Minibinder variants against a Streptomyces primase/polymerase

The target is the N-terminal region of a bifunctional DNA primase/polymerase from Streptomyces: MSSTPNVTRVTPDGAAWLASAGTYPPYTSAPAALPCGTVFDVVSAPVVFGRRMLDRLWEEGPGSGPVAMSRGRMLLFCAPGTAHRLPSLLAWEEWGSHRAAAVPPLLCHGTGDAVTVPSPDGGDTCGGPRWVVAPDARRPWLPGPEVLLWAAVRAARTAVRISIFPPADEDAKVYDVSRRR

The starting design is a minibinder of 65 residues: NMSIDEQIKDVHAQWRAIKQKYRKKYQGLIPPKQLHHYFSKADKKEFSRLQEEFTRLLFEKRAQQ

Predicted structure:
Amino acid sequence: MSSTPNVTRVTPDGAAWLASAGTYPPYTSAPAALPCGTVFDVVSAPVVFGRRMLDRLWEEGPGSGPVAMSRGRMLLFCAPGTAHRLPSLLAWEEWGSHRAAAVPPLLCHGTGDAVTVPSPDGGDTCGGPRWVVAPDARRPWLPGPEVLLWAAVRAARTAVRISIFPPADEDAKVYDVSRRR
Amino acid sequence: NMSIDEQIKDVHAQWRAIKQKYRKKYQGLIPPKQLHHYFSKADKKEFSRLQEEFTRLLFEKRAQQ
């Protein structure tokens, strides 16, 4: 009957936080474009990988800041400056890790970028943006680049573990040398 | 004088203890992502302190490298 307890609804304090980002359309009933770089940055991940990051953050880590989902991507709200720092941290980490551990392209939105945030109602539209973890405070905790790097590395390790556990399928190839099948 | 790694382990143990308190109280029925909505005001404050400490420790560990 009713939806689950609502990490998906923006509270008045959460709406005030989003509005503080420096553009001021009324944020009442529809998605809004908000600038990044001052109040928050946004890291965009493919939804499957972003979900693994979010799971690591909540199961083993410190939890997350606000999180939205749009068009097959998970939008992880983070501390201002993260978009500047995270790409080089990821590039260094990917060079230092084995080829079986891969972080997919993460899009980092900071100063000069804007993101469309879901409506305050949490989004119930097919294909439209929706909150996965809605902001509920005037000053929500926002992960910085170090925390997001930590989550991405752990999410990539989970993917590597999945790929080295062959299916329990009696018809699987005996020699299964395919890393692309 | 705990090492950075020992301090990180201690932070993990502390927030794991908070999570386990509520996981036990609600008999494992609340998904981890939603559990913090059930924290008392005091436990929410303590969890926030641990979030900040973890961030600092990750920064310090990276600086050692």

The site centers on the target's Gly61–Pro62 loop and the preceding helix, which carries Leu54, Trp58 and Glu60. Binder helix 1 lies against the end of that helix and the loop, while helix 2 meets target Val7, Leu54 and Trp58. Helix 3 runs from target Pro62 toward another target helix bearing Glu146, Val147 and Trp150.

All structures and outcomes here are computed, and none is measured. Each mutant is compared with the parent, meaning the best design up to that point.

Mutant 1. R62W puts a large aromatic near the end of binder helix 3, where Arg62 rests against target Leu89. Here the edit lowers predicted binding. The mutant cannot be placed reliably on the target, so there are no contacts to explain the loss. The rigid indole may be hard to accommodate.

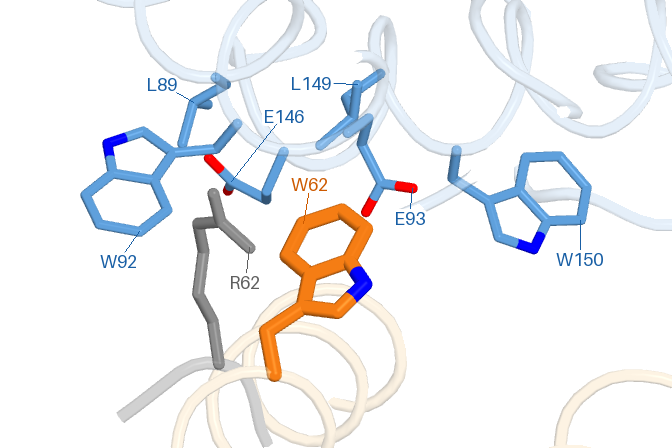
R62W beside target Leu89, Trp92 and Glu93, with the old side chain in gray, the new one in orange and target residues in blue. Here and below, any dashes link polar atoms that lie close in one sampled model; only those that persist from model to model count as bonds in the text.

Mutant 2. Q51Y replaces a helix 3 glutamine that hydrogen-bonds to the backbone of target Pro62 and lies against target Trp141. In terms of binding the target, the edit is predicted to make the binder inferior to the parent. The mutant's position is uncertain, but a bulky tyrosine probably cannot reproduce the amide's hydrogen bond in the same space.

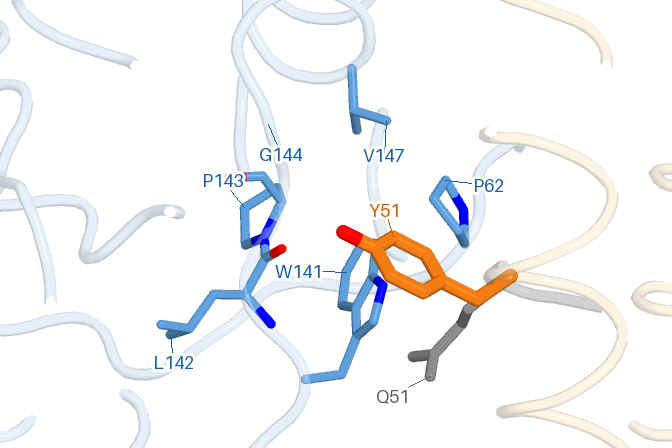
Q51Y, with the mutant laid onto the parent's pose, near target Pro62, Trp141 and Val147.

Mutant 3. R62M swaps the binder arginine next to target Leu89 for a flexible, uncharged side chain. Computed binding with R62M worsens. No dependable arrangement of the complex emerges, which leaves the cause open, though aromatic bulk alone cannot account for both results at this position.

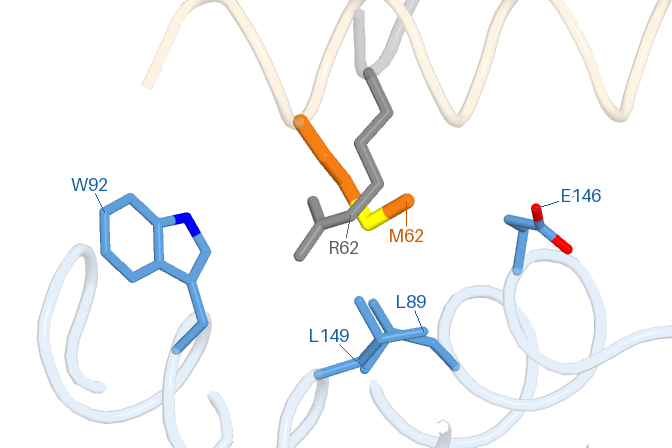
R62M among target Leu89, Trp92, Glu146 and Leu149.

Mutant 4. F59I exchanges a helix 3 phenylalanine that contacts target Glu146 for a smaller, branched residue. The edit is favorable for predicted binding and is carried forward. Binder Ile59 touches the same glutamate, so the contacts do not explain the gain. A compact side chain may simply sit more easily against the glutamate's methylene groups.

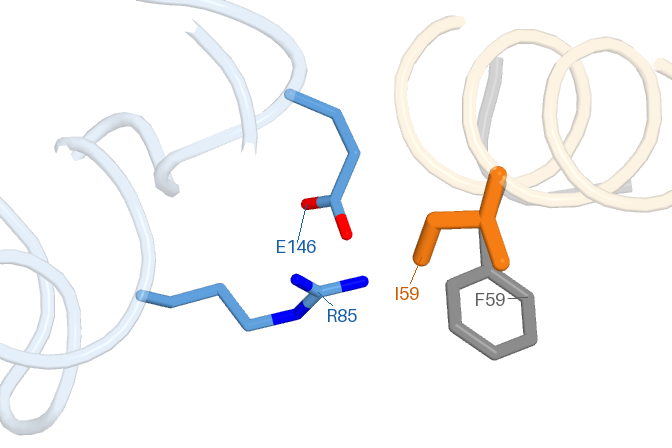
F59I with target Arg85 and Glu146.

Mutant 5. W15M changes the helix 1 tryptophan lying over target Gly61 and Pro62 to methionine. Here the edit raises predicted binding greatly, and this mutant becomes the parent. Binder Met15 touches only the proline, while binder His12 gains a hydrogen bond to the backbone of target Glu59 and settles against target Glu60 and Gly61. Some contacts are given up: binder Lys19 loses its hydrogen bond to target Gly61, and binder Phe47 and Phe54 part from target Pro62 and Val147, respectively. The slimmer side chain probably lets helix 1 seat better against the target backbone.

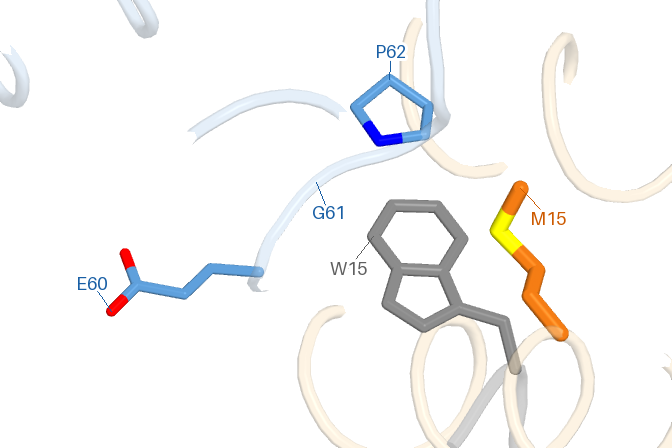
W15M beside target Glu60, Gly61 and Pro62.

Mutant 6. H37M alters a helix 2 histidine that touches target Val7 and Asp136 and hydrogen-bonds to the latter. In terms of predicted binding, the mutant is on par with the parent, which is retained. Binder Met37 only grazes the aspartate, and elsewhere binder Arg62 comes near the similarly charged target Arg85. The histidine's hydrogen bond seems to add little, as is common where water can satisfy both partners.

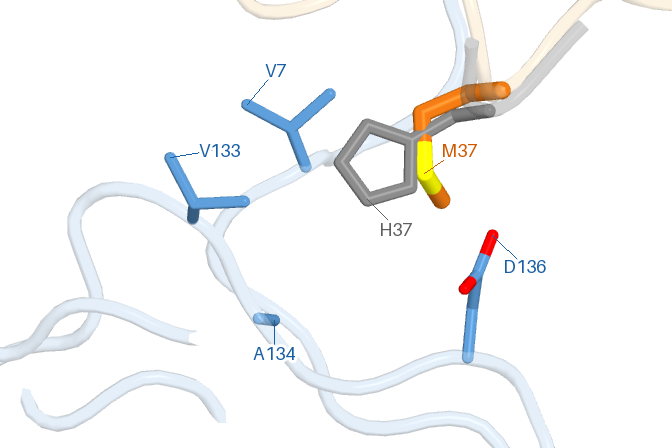
H37M near target Val7, Ala134 and Asp136.

Mutant 7. I59F restores phenylalanine in helix 3, where the isoleucine leans on target Glu146. Modelled binding with I59F worsens. The ring makes no lasting contact with the target in this background. Together with mutant 4, this suggests that isoleucine fits the spot better whether binder position 15 holds tryptophan or methionine.

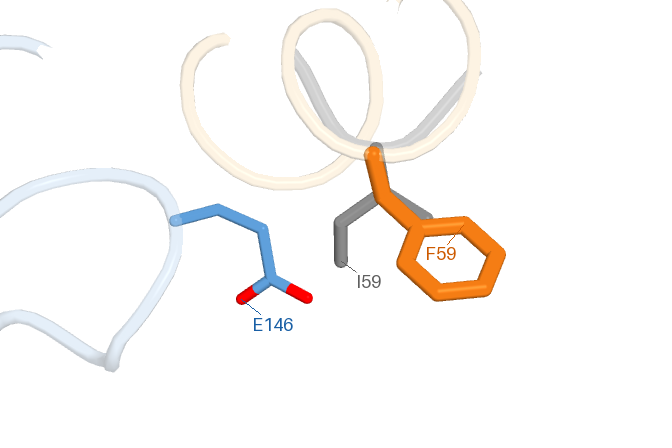
I59F next to target Glu146.

Mutant 8. P32W replaces a helix 2 proline that just brushes target Trp58. The edit is predicted to be neutral for binding and is not kept. The new tryptophan makes the same marginal contact, so the added hydrophobic surface probably stays outside the interface.

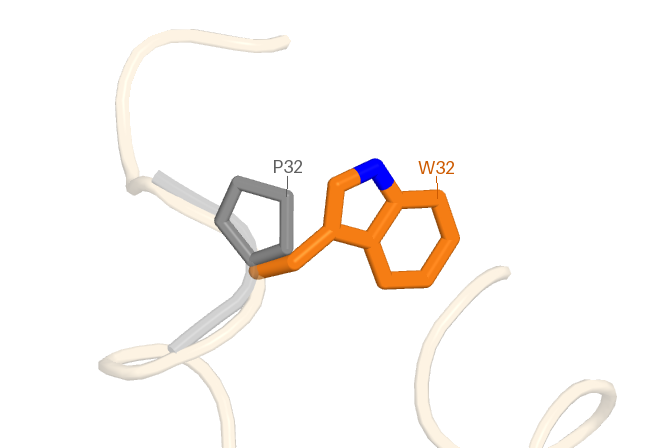
P32W, with no target residue near enough to be drawn.

Mutant 9. H37Y puts a larger ring in place of the binder histidine that meets target Val7 and Asp136. Here the edit keeps predicted binding steady, and the parent stands. Binder Tyr37 still touches both residues, but its hydrogen bond goes to the backbone of target Ala134 instead of to the aspartate. This looks like an even exchange.

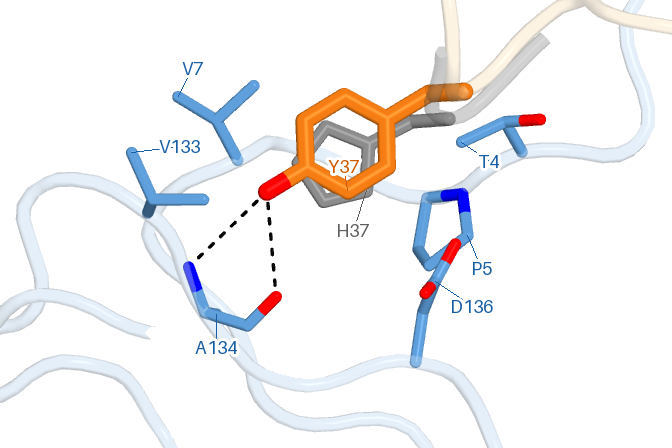
H37Y among target Pro5, Val7, Ala134 and Asp136.

Mutant 10. H37K brings a positive charge to the same helix 2 position, where histidine hydrogen-bonds to target Asp136. For binding the target, the mutant is expected to match the parent, so the edit is set aside. Binder Lys37 touches target Val7, hydrogen-bonds to the backbone of target Ala134 and forms a salt bridge with the aspartate. Binder Lys44 loses its own bridge to that aspartate, so one lysine may merely substitute for the other.

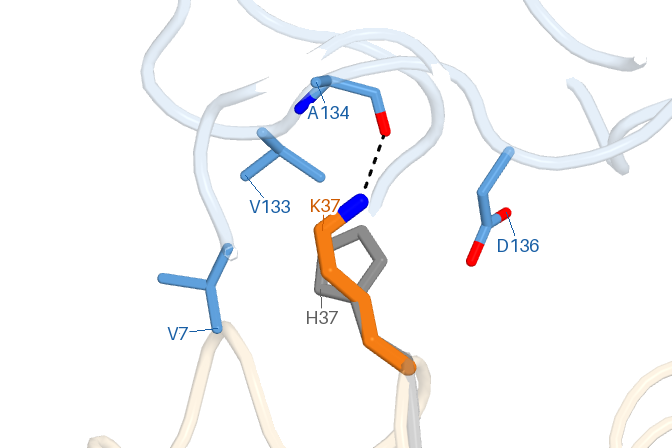
H37K with target Val7, Val133, Ala134 and Asp136.

Mutant 11. M15Y places an aromatic ring in helix 1, where methionine rests on target Pro62. Predicted binding with M15Y worsens sharply. Binder Tyr15 covers target Gly61 and Pro62 as tryptophan did, and the contacts that binder Lys19, Phe47 and Phe54 lost in mutant 5 return. Meanwhile binder His12 loses its hold on target Glu59 and Gly61, and binder Lys44 its salt bridge with target Asp136. Both aromatics appear to prop the binder in a similar, less favorable position.

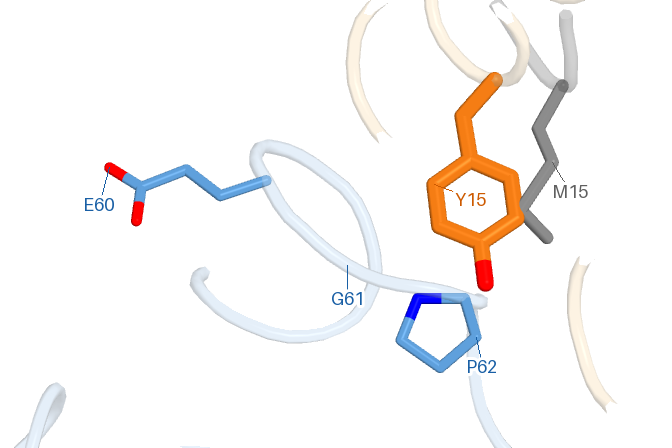
M15Y against target Glu60, Gly61 and Pro62.

Mutant 12. R16P introduces proline at a helix 1 arginine that has no persistent contact with the target. The edit is strongly unfavorable for computed binding. Binder Pro16 touches target Glu60, and binder His12 trades its contacts with target Glu59 and Gly61 for a hydrogen bond to target Glu60 and contact with target Trp150. Proline lacks the backbone NH that a helix needs, so it likely distorts the segment that positions this histidine.

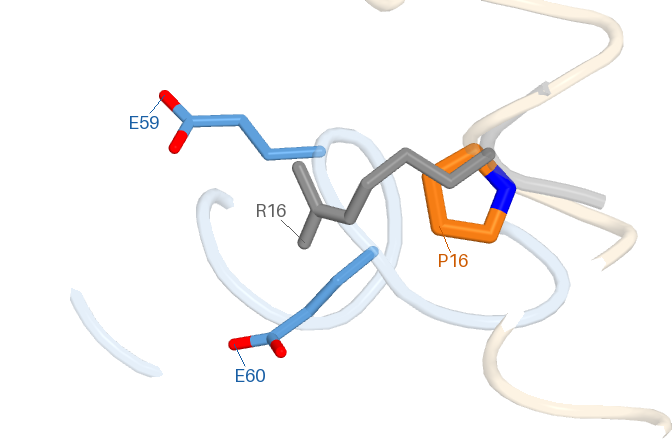
R16P, with the parent laid onto the new pose, near target Glu59 and Glu60.

Mutant 13. R16N replaces the same noncontacting binder arginine with a short, neutral amide. Here the edit leaves modelled binding level, and the parent is unchanged. Binder Asn16 also forms no stable contact. Neither length nor charge seems to matter here, which supports a backbone explanation for the proline result.

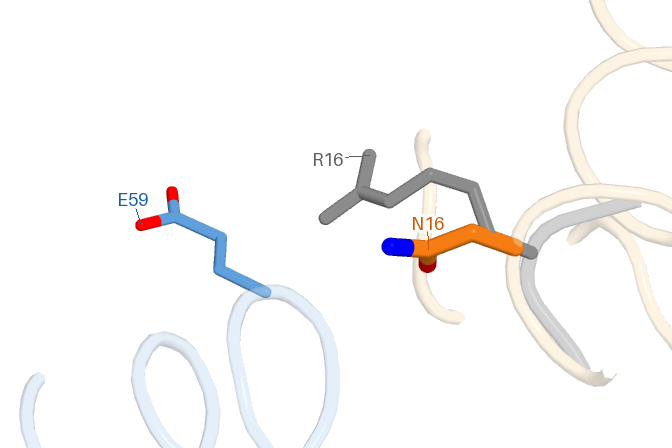
R16N near target Glu59.

Mutant 14. K33E reverses the charge of a helix 2 lysine that lies on target Leu54 and Trp58, close to the positive target Arg51. In terms of predicted binding, the mutant is superior to the parent and takes its place. Binder Glu33 keeps both nonpolar contacts, adds target Val133 and forms a salt bridge with the arginine. Turning repulsion into attraction without sacrificing packing is the likely source of the gain.

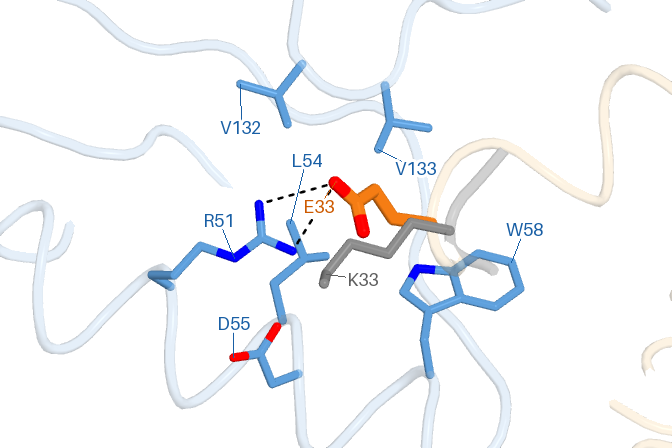
K33E among target Arg51, Leu54, Trp58 and Val133.

Mutant 15. H36I substitutes an aliphatic residue for the helix 2 histidine that sits against target Trp58. Predicted binding with H36I holds, and the edit is not adopted. Binder Ile36 meets the same tryptophan, suggesting that either side chain covers it adequately.

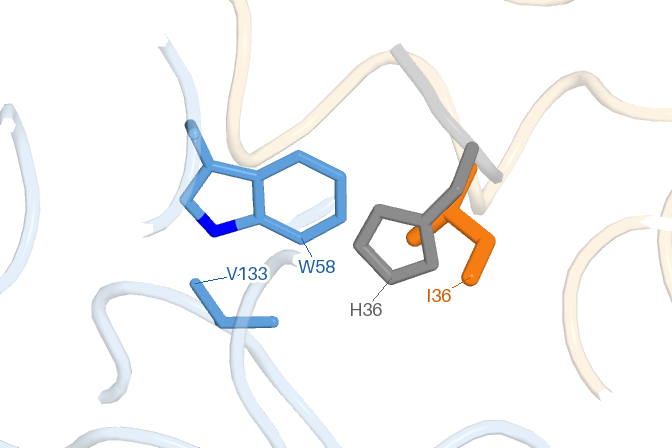
H36I beside target Trp58 and Val133.

Mutant 16. E33G removes the binder side chain that pairs with target Arg51 and touches target Leu54, Trp58 and Val133. The edit is computed to be unfavorable for binding. Binder Gly33 only skims the tryptophan and valine, although binder Tyr38 picks up a contact with target Thr4. Losing the salt bridge and packing probably explains the drop, and glycine may also loosen helix 2.

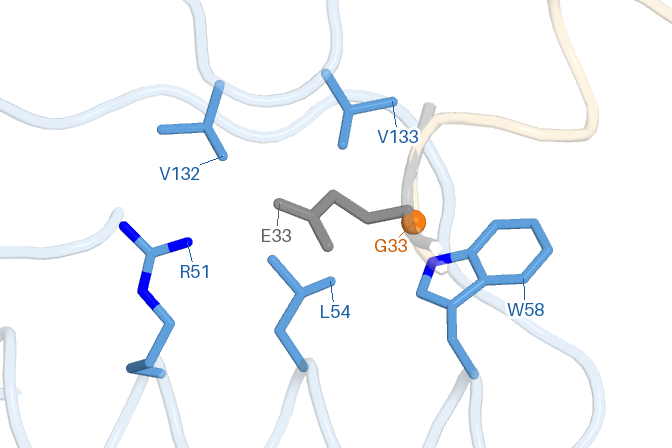
E33G with target Arg51, Leu54, Trp58 and Val133.

Mutant 17. L29V shortens a binder loop residue that has no regular contact with the target. Here the edit is expected to keep binding steady, and the parent stays. Binder Val29 is likewise unengaged, which fits the outcome. A new contact elsewhere, between binder Arg62 and target Leu149, brings no evident benefit.

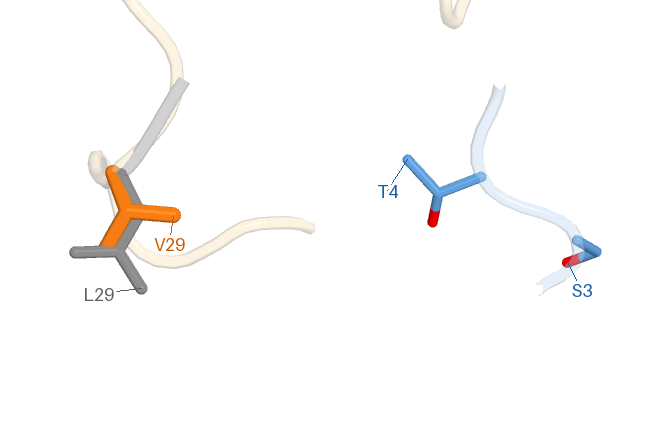
L29V near target Ser3 and Thr4.

Mutant 18. R62L replaces the helix 3 arginine, which in this parent forms a salt bridge with target Glu93. In predicted binding, the mutant is on par with the parent and does not replace it. Binder Leu62 lies against target Glu146, binder Thr55 shifts from target Val147 to that glutamate, and binder Gln51 loses its packing against target Pro62. The salt bridge thus appears dispensable. The contrast with mutants 1 and 3 could reflect leucine's shape or a more tolerant parent, and these comparisons cannot separate the two.

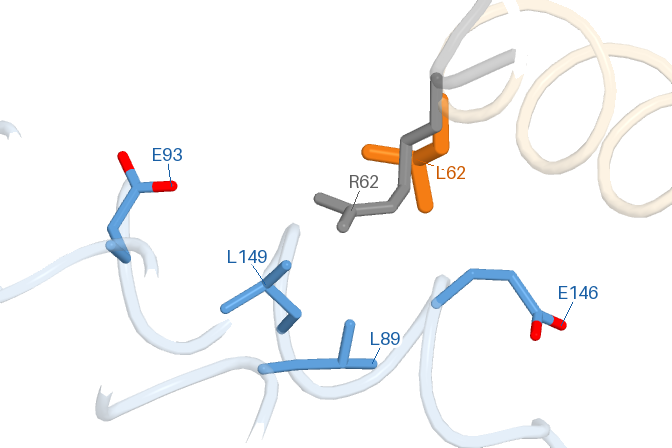
R62L among target Leu89, Glu93, Glu146 and Leu149.

The best design of the series is mutant 14, which carries W15M, K33E and F59I and is predicted to bind far better than the start: NMSIDEQIKDVHAQMRAIKQKYRKKYQGLIPPEQLHHYFSKADKKEFSRLQEEFTRLLIEKRAQQ

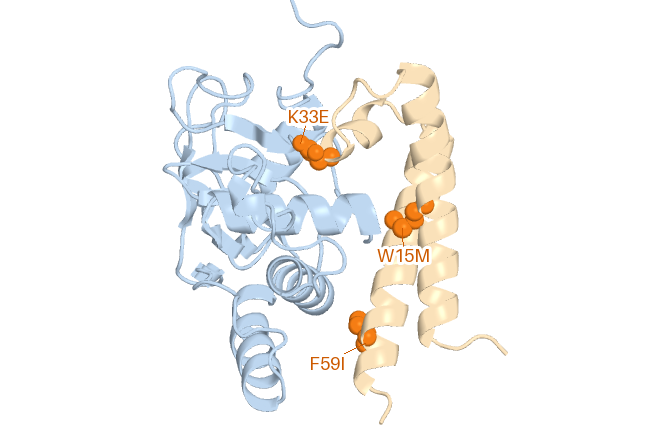
The whole final complex, with the target in pale blue, the binder in pale orange and the side chains that differ from the start as orange spheres.

The predictions favor, above all, a binder whose helix 1 sits snugly against the target's Glu59–Pro62 stretch. That calls for a slim, flexible residue such as methionine at binder position 15, with binder His12 and Lys19 hydrogen-bonding to the target backbone. On helix 2, they favor glutamate at position 33, where it can pair with target Arg51 while lying on target Leu54, Trp58 and Val133.

On helix 3, the predictions prefer glutamine to tyrosine at position 51, beside target Pro62, and isoleucine to phenylalanine at position 59, beside target Glu146. Binder Phe54 and Leu58 cover the hydrophobic surface around target Trp150 in the model, although no mutant tests them. Binder positions 29, 32, 36 and 37 accept the substitutions tried without predicted gain, and position 62 accepts leucine in the best design, though not tryptophan or methionine in the starting one. The predictions argue most strongly against aromatics at binder position 15 and proline at 16, and also against lysine or glycine at 33.